# A nanobody against a viral lysozyme inhibitor domain protein

A loop glutamate, flanked by an asparagine and a histidine, marks the site studied here on a viral C-type lysozyme inhibitor domain-containing protein. All structures and outcomes below come from computation, and no affinity has been measured.

Target: MKYLLIIATLFSTQAMATDMVCSADGFQTVFKVDGNTLIDTNEHVVAEEISTGKFMAQDQFGEVVYTIHGNKIVMQFSGVIKEYNCK

Starting nanobody: EVQLVESGGGLVQPGGSLRLSCAASGSISNIIRMAWYRQAPGKGRELVAGIRSFGIKVYADSVKGRFTISRDNAKNTLYLQMNSLRPEDTAVYYCAFLIRGASIDDAYEYWGQGTLVTVSS

Here is the predicted structure of the unmutated complex.
């Protein structure tokens, strides 16, 4: 389920990590997308891909889902939806 | 280094109220999450309530409608207002902060020492 950034130990020659600098409601984060993993660095959340462009993590605070739509990432958590705009 | 100090625990009758406080010392500008946990005798530690980014608050089902988590950024203090207390709320209550480190992969979890809440006649 949750996991480490083991991708750094795999030669990143396959899927290069993509850092997306994103903001929503004045709140900023960097999403690191590498293969089947999305990391919300500000929230310290590691999410696994569950379908194309959709990533899910579960922790003590609940289930969080991130969906990538072009230059936007939509976060869903506890019935709250936040849309990040990414550069 | 962050130190967390809980207060406000005690003995209270069923139906009563208590307000727990958790004062944080040191730098707290990079807090990822703040939470109250509890541990009853013979049980594992469980999340009671938490605050994360965007001010999103979460509650254990057993306390929804009775407990309220809040923070005072000016005082670096986390609160738990506990109303309509029941005997099953008896536990040691801990506050915990998850704080981001210097690098993106570093986060540190800090815990208070705990404050005992006893709900009995």
């Amino acid at each position: 389920m949750k996991y480490l950034l083991i991708i750094a130990t795999l030669f990143s020659t396959q899927a290069m990590a993509t850092d997306m600098v994103c903001s929503a409601d004045g709140f900023q984060t960097v999403f690191k997308v590498d293969g089947n993993t999305l990391i919300d660095t500000n929230e310290h959340v590691v999410a696994e891909e569950i379908s194309t462009g959709k990533f899910m993590a579960q922790d003590q605070f609940g289930e969080v889902v991130y969906t990538i739509h072009g230059n936007k990432i939509v976060m869903q958590f506890s019935g709250v939806i936040k849309e990040y705009n990414c550069k | 280094e962050v130190q967390l100090v809980e207060s406000g625990g005690g003995l209270v009758q069923p139906g009563g109220s208590l307000r727990l406080s958790c004062a944080a010392s040191g730098s707290i500008s990079n807090i990822i999450r703040m939470a109250w946990y509890r541990q009853a005798p013979g049980k594992g530690r469980e999340l009671v309530a938490g605050i994360r980014s965007f001010g999103i608050k979460v509650y254990a089902d057993s306390v929804k409608g009775r407990f309220t988590i809040s923070r005072d950024n000016a005082k670096n203090t986390l609160y738990l207002q506990m109303n309509s207390l029941r005997p099953e709320d008896t536990a040691v209550y801990y506050c915990a902060f998850l704080i981001r480190g210097a690098s993106i992969d570093d986060a540190y979890e800090y815990w208070g020492q705990g404050t005992l809440v006893t709900v009995s006649s």

Numbering is sequential along each chain, with no antibody scheme. Initially, the binder's Arg52 forms a salt bridge with that glutamate, the target's Glu43, while binder Phe54, Ile56 and Val58 cover a largely hydrophobic patch that includes target Phe61, Met75 and Phe77. Each candidate is made from the running best and compared with it.

## CDR3 along the target's loops and strands

L98F replaces a binder leucine that has no steady target contact. The mutation is computed to be favorable and is carried forward. Phe98 packs on target Gln60, and binder Arg33 gains a salt bridge to target Asp59 and a hydrogen bond to Gln60, although CDR2 loses some packing. The larger ring may help seat this target loop.

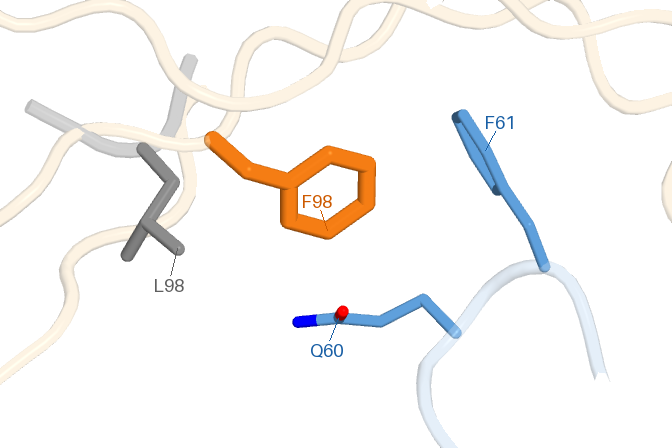
L98F near target Gln60 and Phe61, with the old side chain gray, the new one orange and target residues blue. In every panel, a dashed line is a polar contact in that particular model; the discussion ignores those that don't recur across predictions.

D105V/D106S removes two binder aspartates: Asp105 grazes target His44, and Asp106 makes a backbone hydrogen bond to it. The pair is predicted to be beneficial and joins the running best. Val105 packs on target Ile39 and Val46, Ser106 keeps the backbone bond, and binder Arg33 gains a salt bridge to Glu43. Shedding negative charge may suit this acidic site, but the candidate does not separate the mutations.

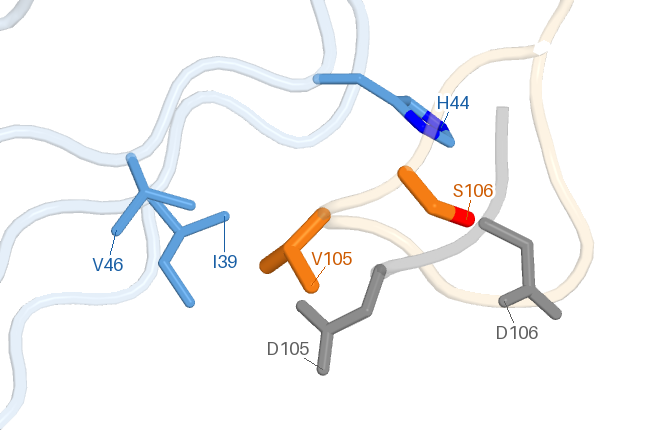
D105V/D106S beside target Ile39, His44 and Val46.

I104N changes a binder isoleucine that packs on target Lys32 and Ile39 and makes a backbone hydrogen bond to His44. This candidate is a better predicted binder and becomes the running best. Asn104 retains the backbone bond and rests on target Thr41 instead. A polar side chain may fit this edge better, though the contacts offer no clear explanation.

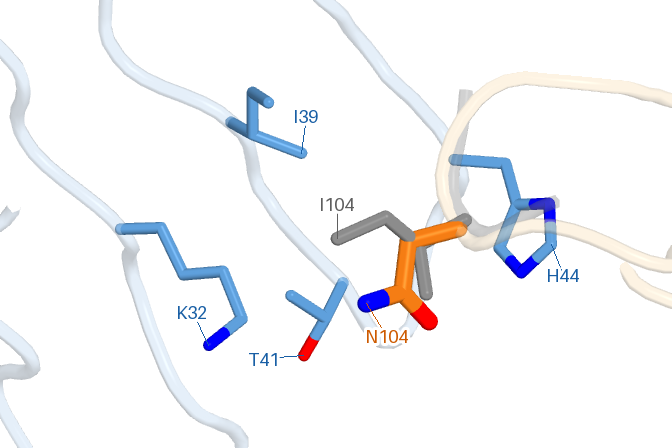
I104N with target Lys32, Ile39, Thr41 and His44, the old binder laid onto the new pose.

## The face against Gln60 and Phe61

A35G deletes a binder methyl group that packs on target Phe61. The change is predicted to stabilize the complex, so it is kept. Gly35 has no steady target contact, while binder Ile32 regains its packing on Glu43 and Ser53 loses a backbone hydrogen bond there. Extra room for Phe61 is one possible reason.

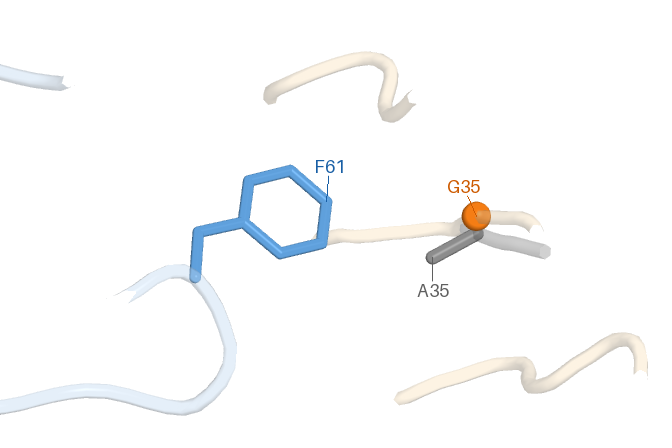
A35G next to target Phe61.

F98R puts a positive charge in place of the binder ring lying on target Gln60. It is computed to be strongly unfavorable, and Phe98 stays. No reliable pose emerges. Despite the target's nearby Asp59, this position seems to prefer nonpolar packing.

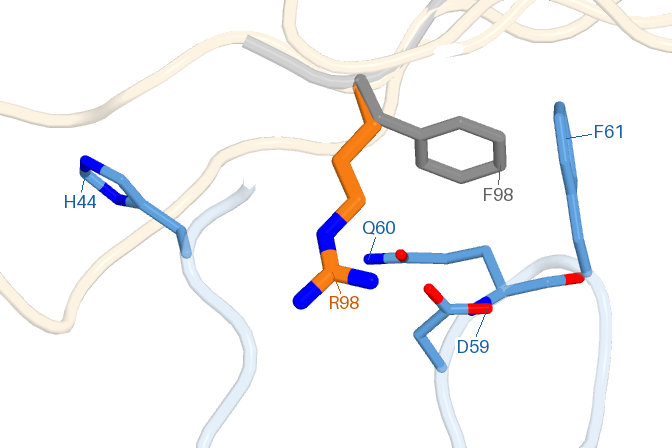
F98R near target His44, Asp59, Gln60 and Phe61, the variant laid onto the earlier design's pose.

## CDR2 and the hydrophobic patch

I51F/F54Y alters binder Ile51, which only brushes target Phe61, and Phe54, which packs on target Glu43, Met75, Phe77 and Lys82. The result is a much poorer predicted binder and is dropped. Phe51 remains marginal, while Tyr54 lies on target Phe27 and Asn42, hydrogen bonding to the latter. The hydroxyl may draw the ring off its hydrophobic patch, but Phe51 could share the blame.

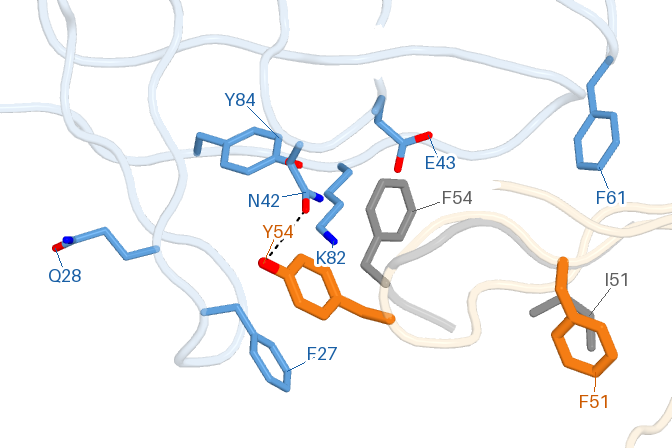
I51F/F54Y among target Phe27, Asn42, Glu43, Phe61, Lys82 and Tyr84.

In R52K/E109Y, the binder's original Arg52 forms salt bridges with target Glu43 and Asp59 and packs on Phe61 and Phe77, whereas Glu109 scarcely reaches Gln60. The combination is predicted to be highly deleterious and is set aside. The pose shifts: Lys52 keeps only the Phe77 contact, Tyr109 finds no steady partner, and binder Arg33 loses its Glu43 salt bridge and Gln60 hydrogen bond. Lysine probably cannot span the acids as arginine's broad guanidinium does, although its effect is not isolated.

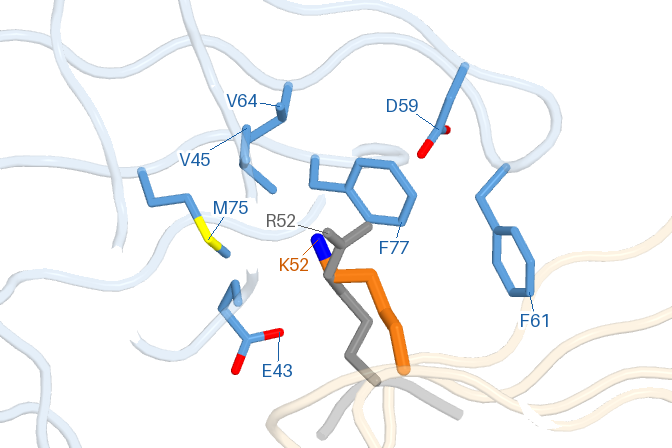
R52K with target Glu43, Asp59, Phe61, Met75 and Phe77.

## Around Glu43 and Asp59

R33F replaces a binder arginine that pairs with target Glu43 and Asp59, hydrogen bonds to Gln60 and the Glu43 backbone, and packs on Phe61. This is predicted to destabilize the complex severely, and Arg33 is retained. The candidate cannot be placed with confidence, plausibly because a phenyl ring offers neither charge nor hydrogen bond donors.

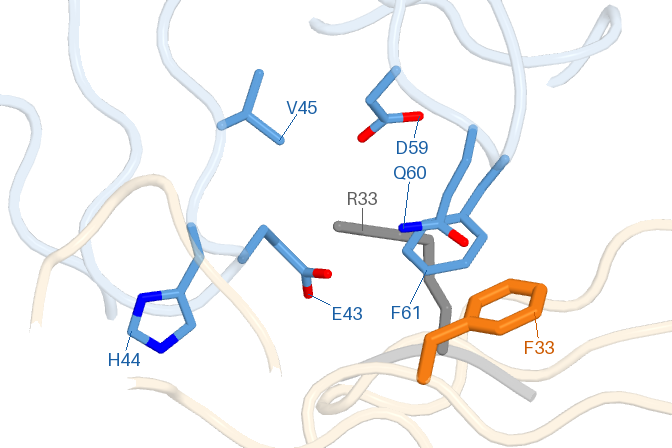
R33F facing target Glu43, Asp59, Gln60 and Phe61.

R33N/G50T changes the same arginine along with binder Gly50, which lightly touches target Phe61. Together they are computed to be very unfavorable and are discarded. The binding pose is uncertain. Asparagine is likely too short and lacks the charge to replace arginine, and threonine may add crowding, but their shares are unknown.

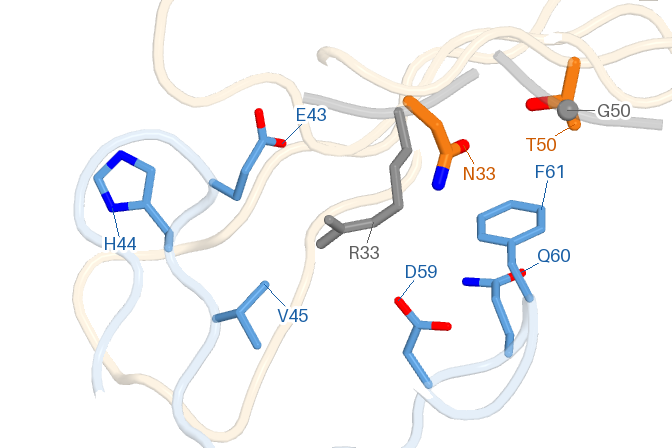
R33N/G50T near target Glu43, Asp59, Gln60 and Phe61.

R52Q neutralizes the other binder arginine paired with target Glu43 and Asp59. A far poorer predicted binder results, leaving the running best unchanged. No dependable pose is found, which suggests that glutamine's hydrogen bonding cannot stand in for salt bridges.

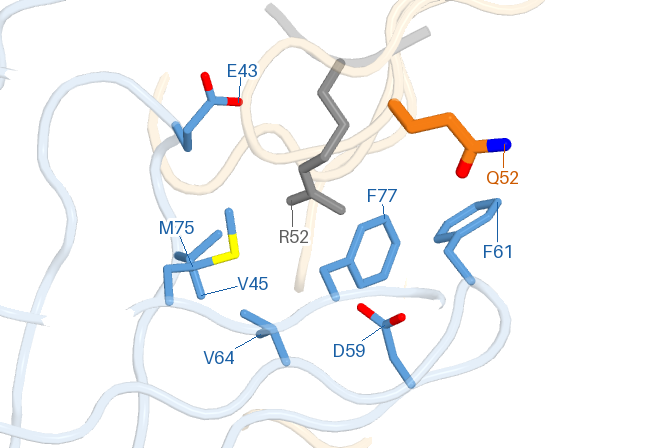
R52Q amid target Glu43, Asp59, Phe61, Met75 and Phe77.

I32T shortens a binder side chain that packs on target Glu43. The mutation is predicted to be deleterious, though less drastically than the arginine replacements, and is not adopted. Thr32 still touches Glu43, so the contacts do not explain the loss. Isoleucine's greater nonpolar bulk may support CDR1 better.

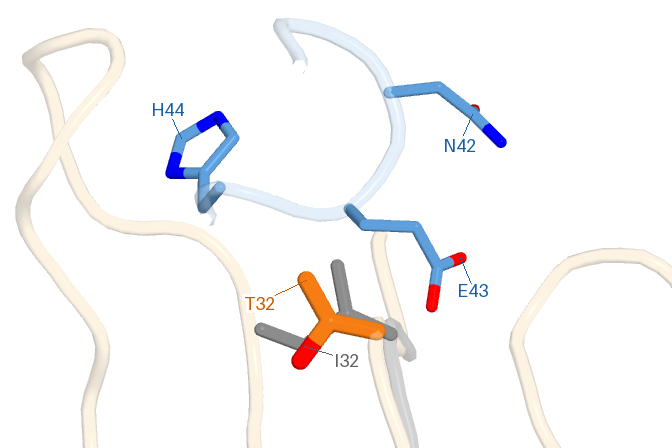
I32T beside target Asn42, Glu43 and His44.

## Beside Phe61 and Asn42

G50H adds a ring where the binder's glycine just grazes target Phe61. It is predicted to destabilize the complex greatly, and Gly50 remains. With no trustworthy pose to inspect, crowding near Phe61 is only an inference, though it also fits the candidate carrying Thr50.

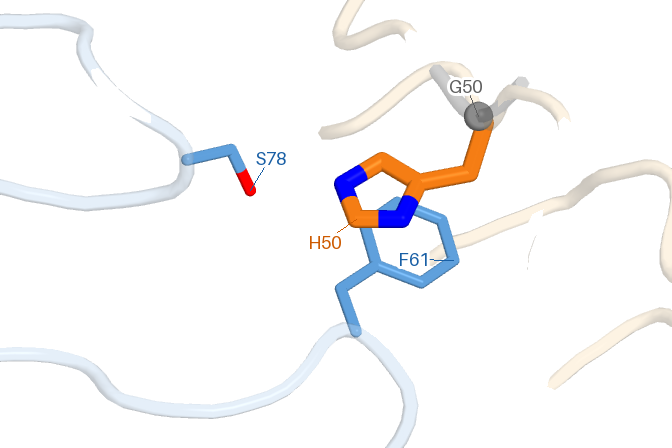
G50H by target Phe61 and Ser78, the variant laid onto the earlier design's pose.

S53I/N104I replaces binder Ser53, which hydrogen bonds to target Asn42 and Glu43, and reverts Asn104, which in the running best only skims target residues such as Thr41 and His44. The pair is computed to be strongly unfavorable and is rejected. Ile53 packs on Glu43 without those bonds, Ile104 hardly touches the target, and binder Phe54 loses Glu43 and Met75. Both may contribute, since the hydroxyl is gone and asparagine has already outperformed isoleucine at 104.

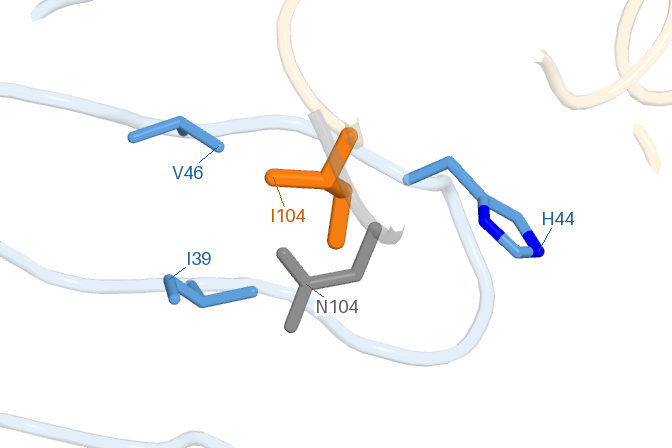
N104I with target Ile39, His44 and Val46, the old binder laid onto the new pose.

## Contacts from Gln60 to Val46

F98Q swaps the binder's ring on target Gln60 for an amide. The candidate is a much poorer predicted binder and goes no further. Its placement is unreliable. As leucine works here and neither arginine nor glutamine does, the position appears to need hydrophobic bulk.

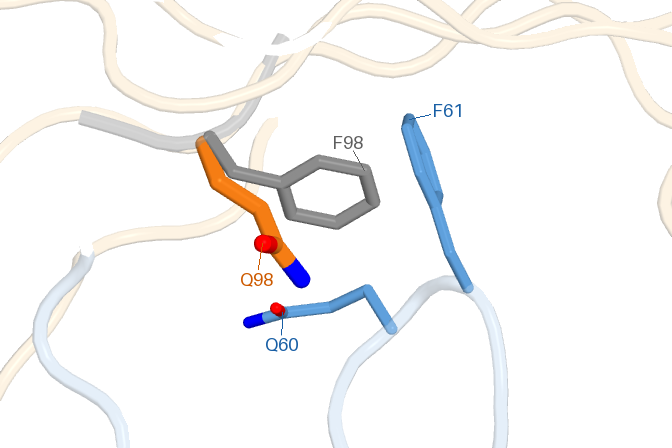
F98Q near target Gln60 and Phe61, the variant laid onto the earlier design's pose.

R52Y introduces an aromatic residue where the binder's arginine meets both the target's acids and its Phe61 and Phe77. This is predicted to be highly deleterious, so Arg52 stays. No convincing pose forms. Any ring packing that tyrosine could offer apparently fails to make up for the guanidinium.

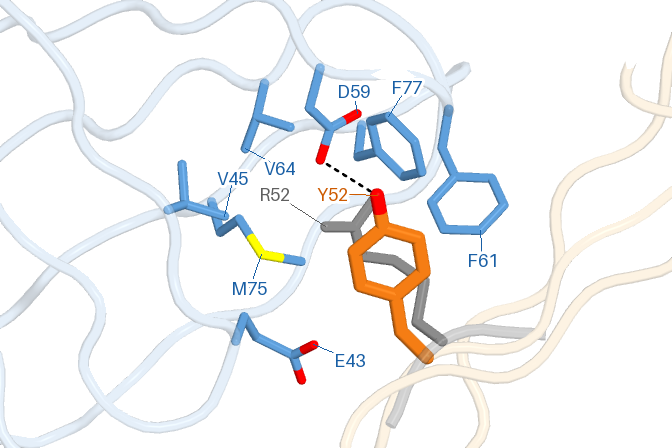
R52Y among target Glu43, Asp59, Phe61, Met75 and Phe77.

F54W enlarges the binder ring that sits on target Glu43, Met75, Phe77 and Lys82. The substitution is computed to be very unfavorable and is not kept. Trp54 holds Met75 and Lys82, reaches Phe27 and hydrogen bonds to Glu43, but leaves Phe77. Tyr54 also loses Phe77, suggesting that larger, more polar rings sit less well here.

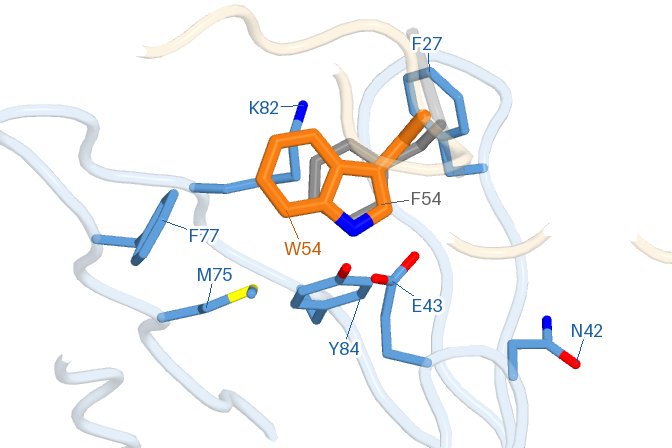
F54W with target Phe27, Glu43, Met75, Phe77 and Lys82.

V105D restores aspartate where the binder's valine packs on target Ile39 and Val46. The reversion is predicted to be neutral, and the running best keeps Val105. Asp105 still contacts Val46. Valine's extra packing thus seems dispensable, hinting that D106S or its accompanying rearrangements mattered more in the earlier pair.

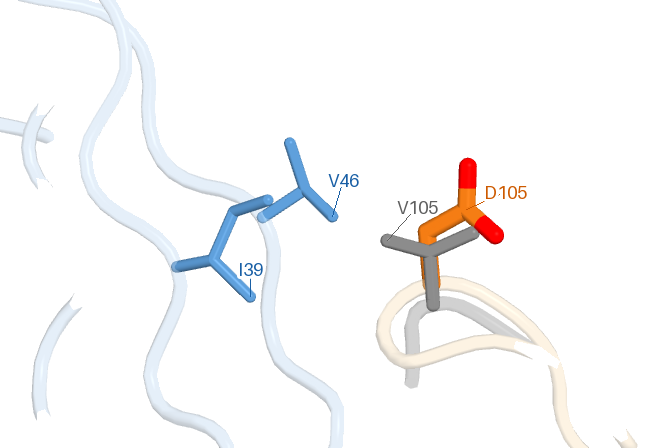
V105D beside target Ile39 and Val46.

## The whole interface

The best design overall carries A35G/L98F/I104N/D105V/D106S. It is a far better predicted binder than the start, with a confidently modelled interface.

Final nanobody: EVQLVESGGGLVQPGGSLRLSCAASGSISNIIRMGWYRQAPGKGRELVAGIRSFGIKVYADSVKGRFTISRDNAKNTLYLQMNSLRPEDTAVYYCAFFIRGASNVSAYEYWGQGTLVTVSS

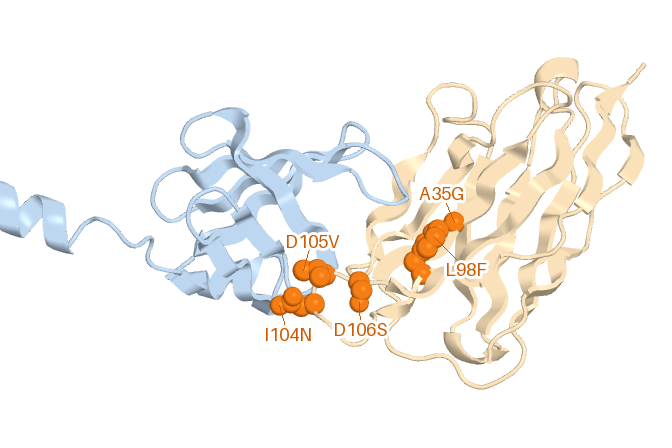
The final complex, with the target pale blue, the binder pale orange and side chains that differ from the start as orange spheres.

The predictions favor arginines at binder positions 33 and 52, both engaging target Glu43 and Asp59. They favor phenylalanine at 54 on target Met75 and Phe77, and a hydrophobic residue at 98 on target Gln60, with phenylalanine ahead of leucine. Near target Phe61, glycine is preferred at binder positions 35 and 50. Isoleucine suits 32 and asparagine suits 104. Serines at 53 and 106 are worth keeping on less direct evidence, while 105 accepts valine or aspartate.

The changes to avoid, by these predictions, are replacing either arginine, putting a polar side chain at 98, enlarging the ring at 54 and adding bulk at 50.